# Fitting a nanobody to a bacterial autotransporter domain-containing protein

The site on this bacterial autotransporter domain-containing protein poses a mixed chemical problem. Leucines and aromatic rings sit beside charged residues and loops rich in glycine and serine, so a binder has to cover nonpolar surface while satisfying polar groups, many of them on the backbone.

Target sequence: MAKSGQNANSFVGRWSYRSFLNNADLKAEPNDLLFGSGTIHLKEEAQDRMGGTIGGPGWSLDLHGSLAYGSPMEARFQGQGIVSGAEWIYAYVGWLVPVWPNSTNALQTAAMVGSVTRVIAHPSGNGGASPAGVVASFYAVRQS

Starting nanobody (VHH): EVQLVESGGGLVQAGGSLRLSCVASGIKKIGVNMAWYRQPPGNERDWVATIFHDFISYADSVKGRFTVSRDNAKNTLYLQMNSLEPEDTATYYCWDMLRNIWGQGTLVTVSS

Modelled complex:
């Protein structure tokens, strides 16, 4: 059985999404590091081109991006949308988590890991702004 | 285990105000990614507002009238509801999105 293990179909589907601030202090509460959560829906738009959405209650961004073949495969997306009257732009780069050769693929849930960056500032709920340039790490798990 | 309990609902005349509370127990801090939903009588749950970290988003129907806030010292999420309308009549729920835990709800009735 000579599967490479990854192709464009490996990214297609629905994924749970969580991102966390990159804080090295082990005393930080994990809940305080949560940057965002929601659902990613990815579909193939053309060869090596992906589209879809990422969002949750009260927010949604349209995703557009591309794949780079490799080991592991890489996906790069930009998400854009209007949230509470302001434009949001976030950039994502992610890689599929490799399947270990000694486990059964039927029992392994596919996962994706990577980074998310706030590309432009946007208003926060407390009268300030969420600044551009913040980078967090994300972990996504396939739902379907 | 982690539980969410809503309170502060009741009967109020149109134009009035209420403040709902959602208290988390079984954890040190209320979640940073929380939402308020409401279920009008005989209908499905509708999204009202989301708070995660320093960001808050509101449904169009409540924007400008409702305000979400969090008090970490009291482990509590609040929903301040002003200029209430009969259409706001519903059972209100808080939701911890990370843990997928819902409260049991608090009833708000707005009379004309």
């Amino acid at each position: 059985m000579a599967k490479s293990g990854q192709n464009a179909n490996s990214f297609v589907g629905r994924w749970s999404y969580r991102s966390f601030l990159n804080n090295a202090d082990l005393k930080a509460e994990p809940n305080d590091l949560l940057f965002g959560s929601g659902t990613i829906h990815l579909k193939e738009e053309a060869q090596d081109r992906m589209g879809g959405t990422i969002g949750g209650p009260g927010w949604s961004l349209d995703l557009h991006g591309s794949l780079a073949y490799g080991s592991p495969m890489e996906a790069r997306f930009q998400g854009q949308g209007i949230v509470s009257g302001a434009e949001w732009i976030y950039a994502y780069v992610g890689w599929l988590v490799p399947v270990w050769p000694n486990s059964t693929n039927a029992l392994q849930t596919a996962a994706m890991v990577g980074s998310v960056t706030r590309v432009i500032a946007h208003p926060s709920g407390n009268g300030g702004a969420s600044p551009a340039g913040v980078v967090a790490s994300f972990y996504a798990v396939r739902q379907s | 285990e982690v539980q969410l309990v809503e309170s502060g609902g009741g009967l109020v005349q149109a134009g009035g105000s209420l403040r709902l509370s959602c208290v988390a127990s079984g954890i040190k801090k209320i979640g940073v990614n929380m939402a308020w939903y409401r279920q009008p009588p005989g209908n499905e749950r509708d999204w009202v507002a989301t708070i995660f970290h320093d960001f808050i988003s509101y449904a169009d129907s409540v924007k400008g009238r409702f305000t979400v806030s969090r008090d970490n010292a009291k482990n509590t999420l609040y929903l301040q509801m002003n200029s209430l309308e009969p259409e706001d009549t519903a059972t209100y729920y808080c939701w911890d999105m990370l843990r997928n835990i819902w409260g049991q709800g608090t009833l708000v009735t707005v009379s004309s």

All structures and binding changes here come from a computational model, and none is measured. Numbering is sequential along each chain and follows no antibody scheme. Every change is in the binder, and the starting design is the first lead.

## 1. K29H, I30L, V32F

If K29H, I30L and V32F are applied, predicted binding drops sharply. In the current lead's CDR1, K29 forms a salt bridge with target D32, V32 rests against target L34, and I30 has no stable partner. The mutant cannot be placed reliably. Lost charge or added bulk could be responsible.

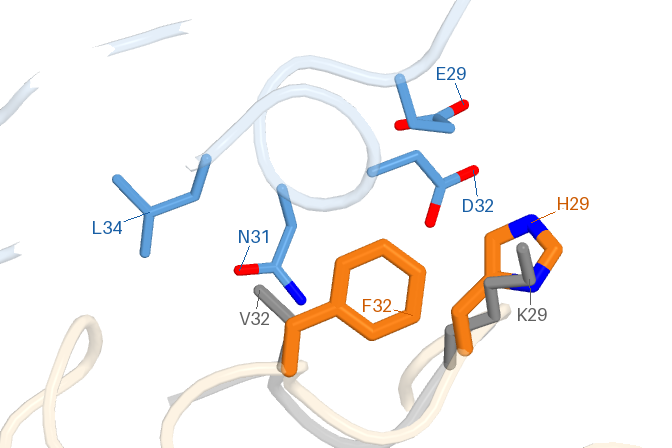
V32F and K29H near target E29, N31, D32 and L34, with old side chains gray, new ones orange and target residues blue. In every panel, a dashed line is a polar contact in that particular model; the description keeps to bonds found in a majority of the models.

## 2. F52V, I56T, R99K

Evaluated next, F52V, I56T and R99K give a binder predicted to bind far more weakly than the current lead. F52 in CDR2 covers target F35 and G36, while I56 and the CDR3 residue R99 only graze the target. No dependable binding geometry emerges, and the missing ring is a plausible cause.

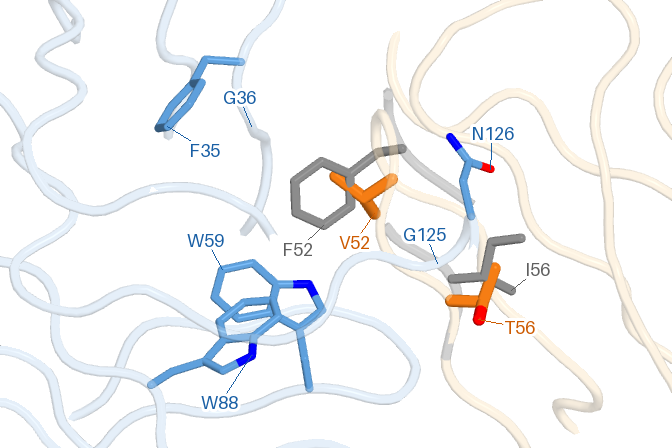
F52V and I56T near target F35, G36, W59 and W88.

## 3. H53W, D54Y

With H53W and D54Y, modeled binding comes out much weaker. In CDR2, H53 hydrogen-bonds to the backbone of target L34, and D54 skims the target's S124–S130 loop. The mutant's placement is uncertain, perhaps because these large rings do not fit the turn.

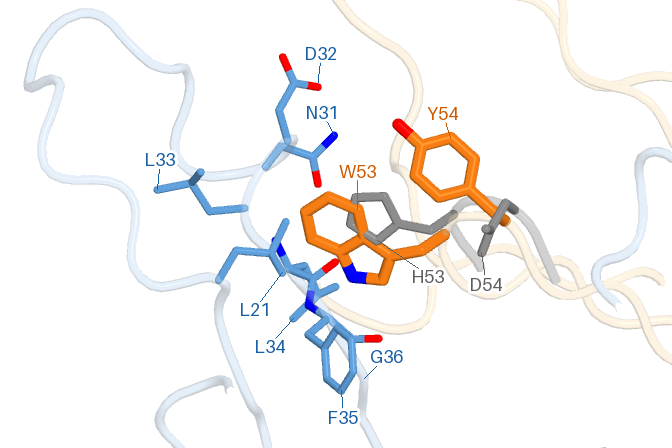
H53W and D54Y, laid onto the earlier design's pose, near target L21, D32 and L34.

## 4. G31T, H53W, D54H

Modeled here are G31T, H53W and D54H, which appear to impair binding severely. G31 in CDR1 has no lasting target contact to lose. Again there is no trustworthy pose. This mutant and the previous one both introduce W53 and remove D54, so either could be at fault.

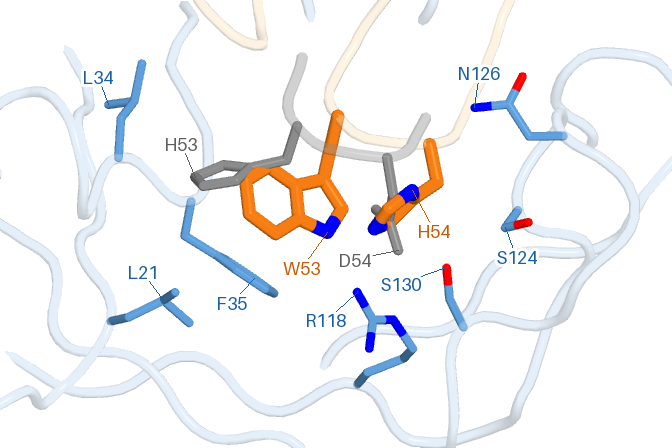
H53W and D54H near target L34, F35, R118 and S130.

## 5. D54Q, S57E

If D54Q and S57E are applied, binding is expected to fall steeply. S57 in CDR2 lies against target G58, hydrogen-bonding to its backbone and to target S84. The model finds no convincing pose. Moving the negative charge from position 54 to this close contact may be costly.

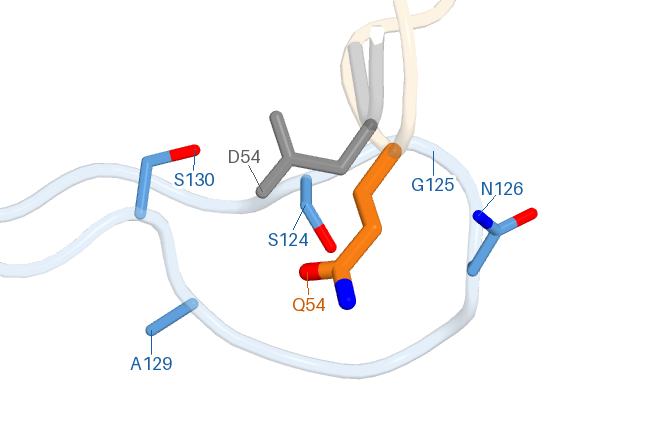
D54Q, laid onto the earlier design's pose, near target S124, G125, N126 and S130.

## 6. H53R, S57Q, R99Y

The mutant carrying H53R, S57Q and R99Y is predicted to bind more strongly, and it becomes the current lead. R53 keeps histidine's hydrogen bond to the target L34 backbone, adds another to the target D32 backbone and lies against target L21. Arginine's long stem and hydrogen-donating tip plausibly suit this spot.

Q57 keeps the bond to target S84 and reaches target V83, but loses the bond to target G58. Y99 finds no regular partner. Elsewhere, binder D54 engages target R118 and S130, while binder V32, F55 and L98 lose some packing. No single change can be credited.

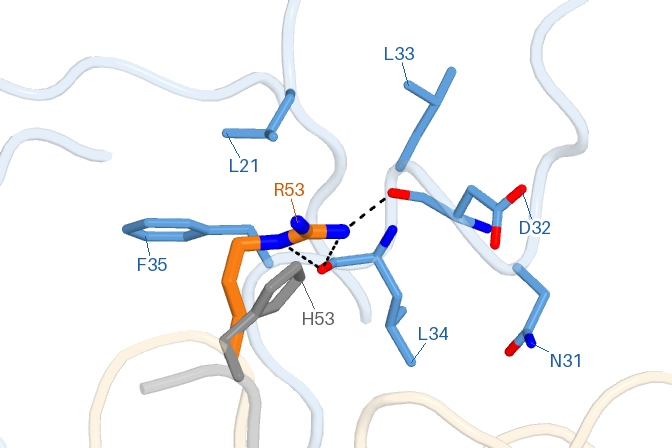
H53R near target L21, D32 and L34.

## 7. Q57A, Y99R

With Q57A and Y99R, predicted binding comes out stronger again, and this mutant takes over as the current lead. A57 gives up glutamine's packing and hydrogen bond, only brushing target G58 and S84. The restored R99 grazes target N31. These contacts do not explain the gain, though a small residue at 57 may let CDR2 settle more easily.

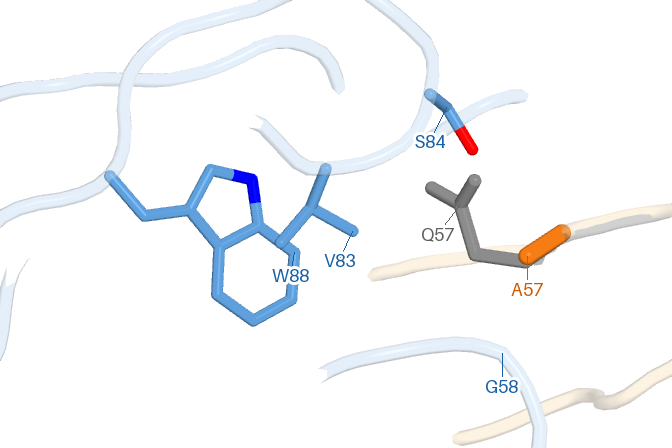
Q57A near target G58, V83, S84 and W88.

## 8. G31L, N33V

This model tests G31L and N33V in CDR1, which appear to weaken binding. L31 packs against target N31, which glycine only brushed, but binder I30 and V32 lose interactions with that residue. V33 still meets target L34, yet cannot make asparagine's hydrogen bond to target S37. The new packing seems a poor trade for these polar contacts.

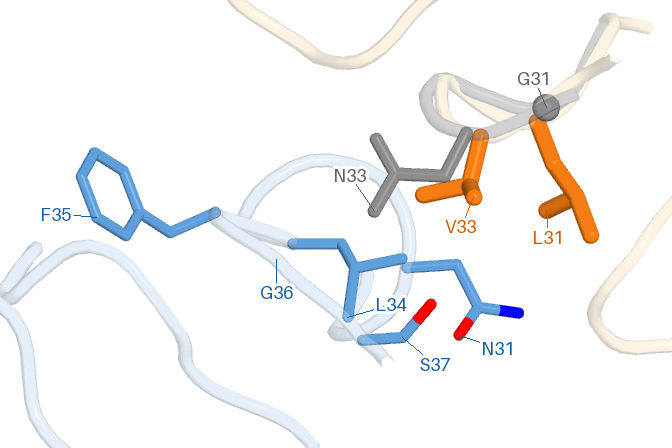
N33V and G31L near target N31, L34 and S37.

## 9. F52Y, R53N, F55W

If F52Y, R53N and F55W are applied, computed binding goes down. In the current lead, F52 rests on target S37 and W59, and F55 on target W59 and W88. Y52 adds hydrogen bonds to target P57 and W59, and W55 extends to target S124. The shorter N53 keeps the bond to target L34 and meets target F35, but loses target L21 and D32, which may outweigh those gains.

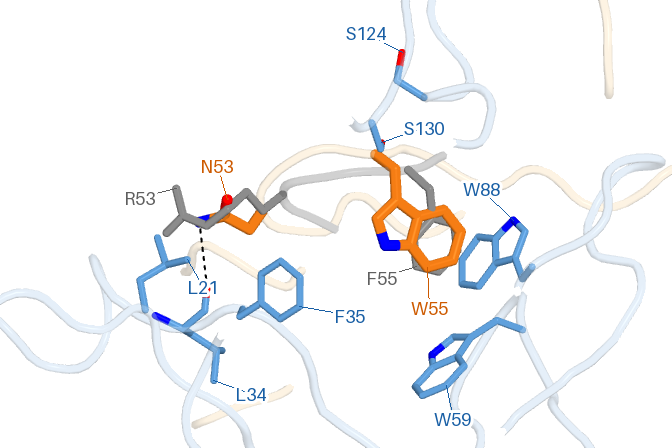
F55W and R53N near target L21, L34, W59 and W88.

## 10. N33W, F52L

Evaluated together, N33W and F52L give far weaker predicted binding than the current lead, with no reliable placement. Both original residues contact target S37. Tryptophan may crowd that strand, while leucine offers no flat ring for target W59.

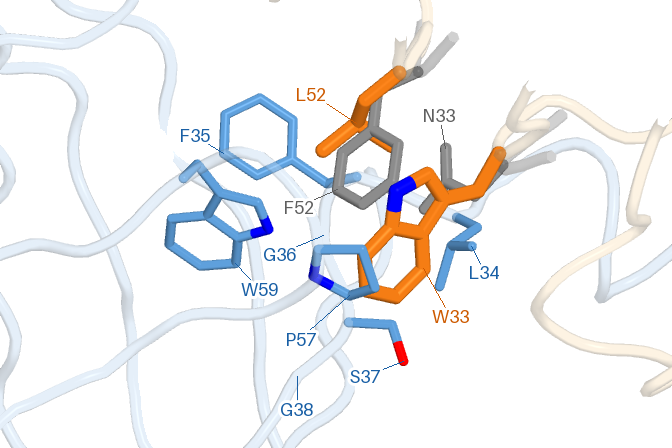
N33W and F52L near target L34, S37 and W59.

## 11. N33L, I56L, A57T

With N33L, I56L and A57T, modeled binding is much weaker. L33 loses the hydrogen bond to target S37 and the packing on target L34. I56 pairs backbone to backbone with target S124 and rests on target G125, whereas L56 only skims that loop. T57 makes just glancing contacts. The binder seems to loosen at both CDR1 and CDR2.

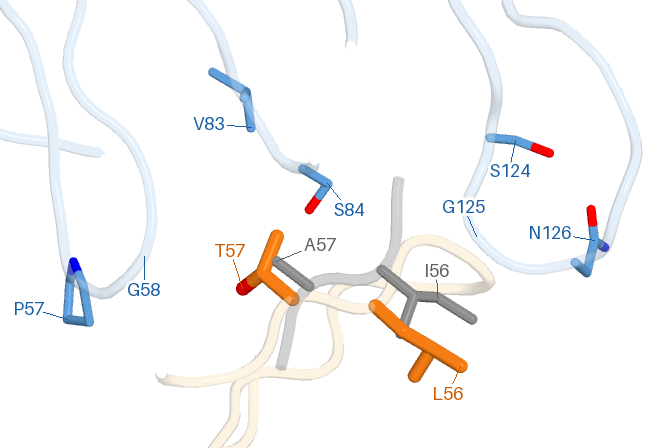
I56L and A57T near target G58, S84, S124 and G125.

## 12. V32A, I56S, L98I

Modeled in this case are V32A, I56S and L98I, which appear to damage binding heavily. A32 loses valine's packing and backbone hydrogen bond with target N31. In CDR3, I98 keeps leucine's contact with target L34 but also releases target N31. S56 retains the backbone bond to target S124 without covering target G125. The weakened hold around target N31 probably contributes.

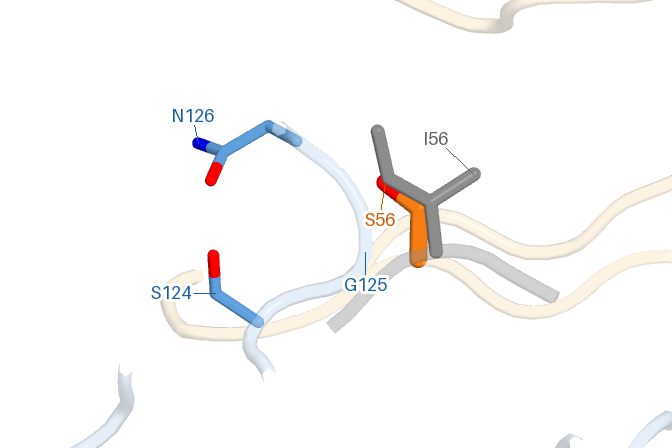
I56S near target S124, G125 and N126.

## 13. R53K, R99D

If R53K and R99D are applied, predicted binding falls a long way. K53 still reaches target L21 and the target D32 backbone, but drops the bond to target L34. D99 has no steady partner, and CDR1 loses contacts with target N31 and D32. Lysine may not match arginine's spread of hydrogen-bond donors, or D99 may be repelled by the acidic target residues near N31.

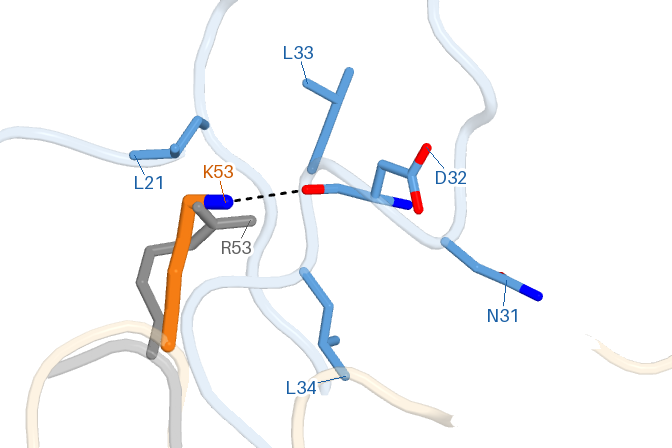
R53K near target L21, D32 and L34.

## 14. I30L, I56Y, L98I

The mutant with I30L, I56Y and L98I is predicted to bind more weakly than the current lead. Y56 preserves isoleucine's contacts and extends to target N126. However, L30 loses its backbone hydrogen bond to target N31, and binder I98 and V32 stop packing there. The added loop contact apparently does not compensate.

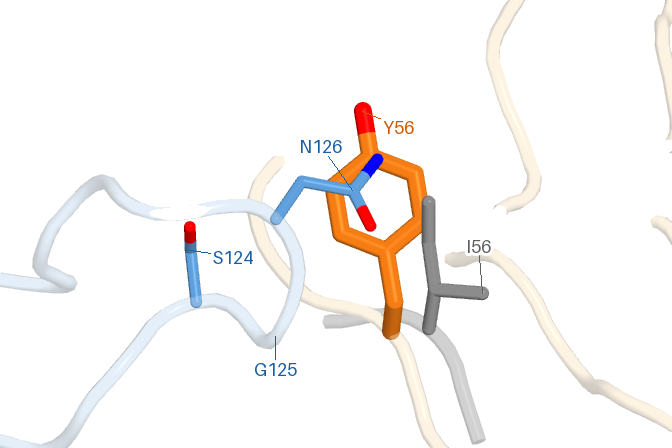
I56Y near target S124, G125 and N126.

## 15. F55Y, I56Y

With F55Y and I56Y, computed binding comes out weaker. Y56 again reaches target N126. Y55 keeps target W88 but exchanges target W59 for S124, and binder Y37 leaves target P57. Both tyrosine-56 mutants lose these W59 and P57 contacts, suggesting that its bulk shifts the binder.

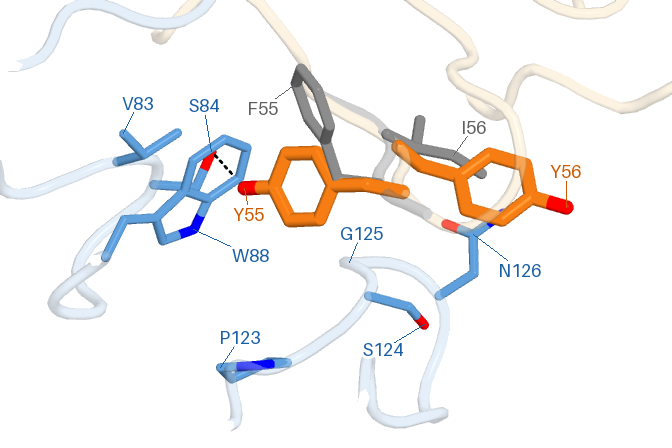
F55Y and I56Y near target W88, S124, G125 and N126.

## What this target wants from a binder

The best design is mutant 7, which differs from the start by H53R and S57A. It is predicted to bind far more strongly than the start, with moderate confidence in the modeled interface.

Final sequence: EVQLVESGGGLVQAGGSLRLSCVASGIKKIGVNMAWYRQPPGNERDWVATIFRDFIAYADSVKGRFTVSRDNAKNTLYLQMNSLEPEDTATYYCWDMLRNIWGQGTLVTVSS

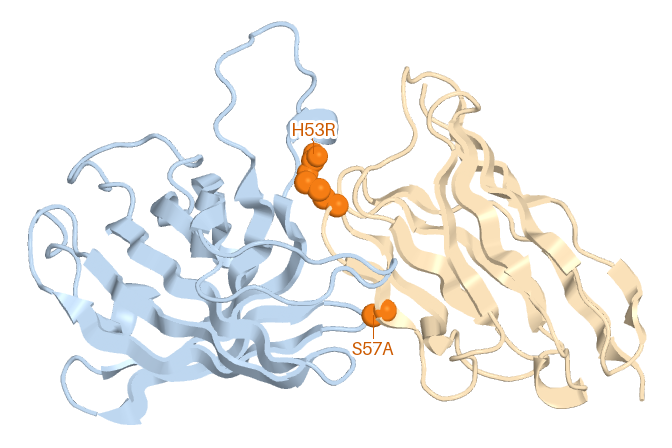
The final complex, with the target pale blue, the binder pale orange and the side chains that differ from the start as orange spheres.

Since every mutant combines changes, preferences at single positions are inferences. In CDR2, the predictions favor arginine at 53, reaching the target D32 and L34 backbone, and aspartate at 54, forming a salt bridge with target R118. They favor phenylalanine at 52 and 55 against target W59, isoleucine at 56 along target S124 and G125, and a small residue at 57.

In CDR1, they favor lysine at 29 opposite target D32 and asparagine at 33 bonding to target S37. Binder I30, V32 and L98 hold target N31, while binder Y37, W47, T50, W95 and M97 surround target P57.

The predictions argue against large rings at 33, 53, 54 or 56, removing the ring at 52, and acidic residues at 57 or 99. Extra contacts at the edge of the site do not appear to repay a weaker hold on target N31, L34 or W59.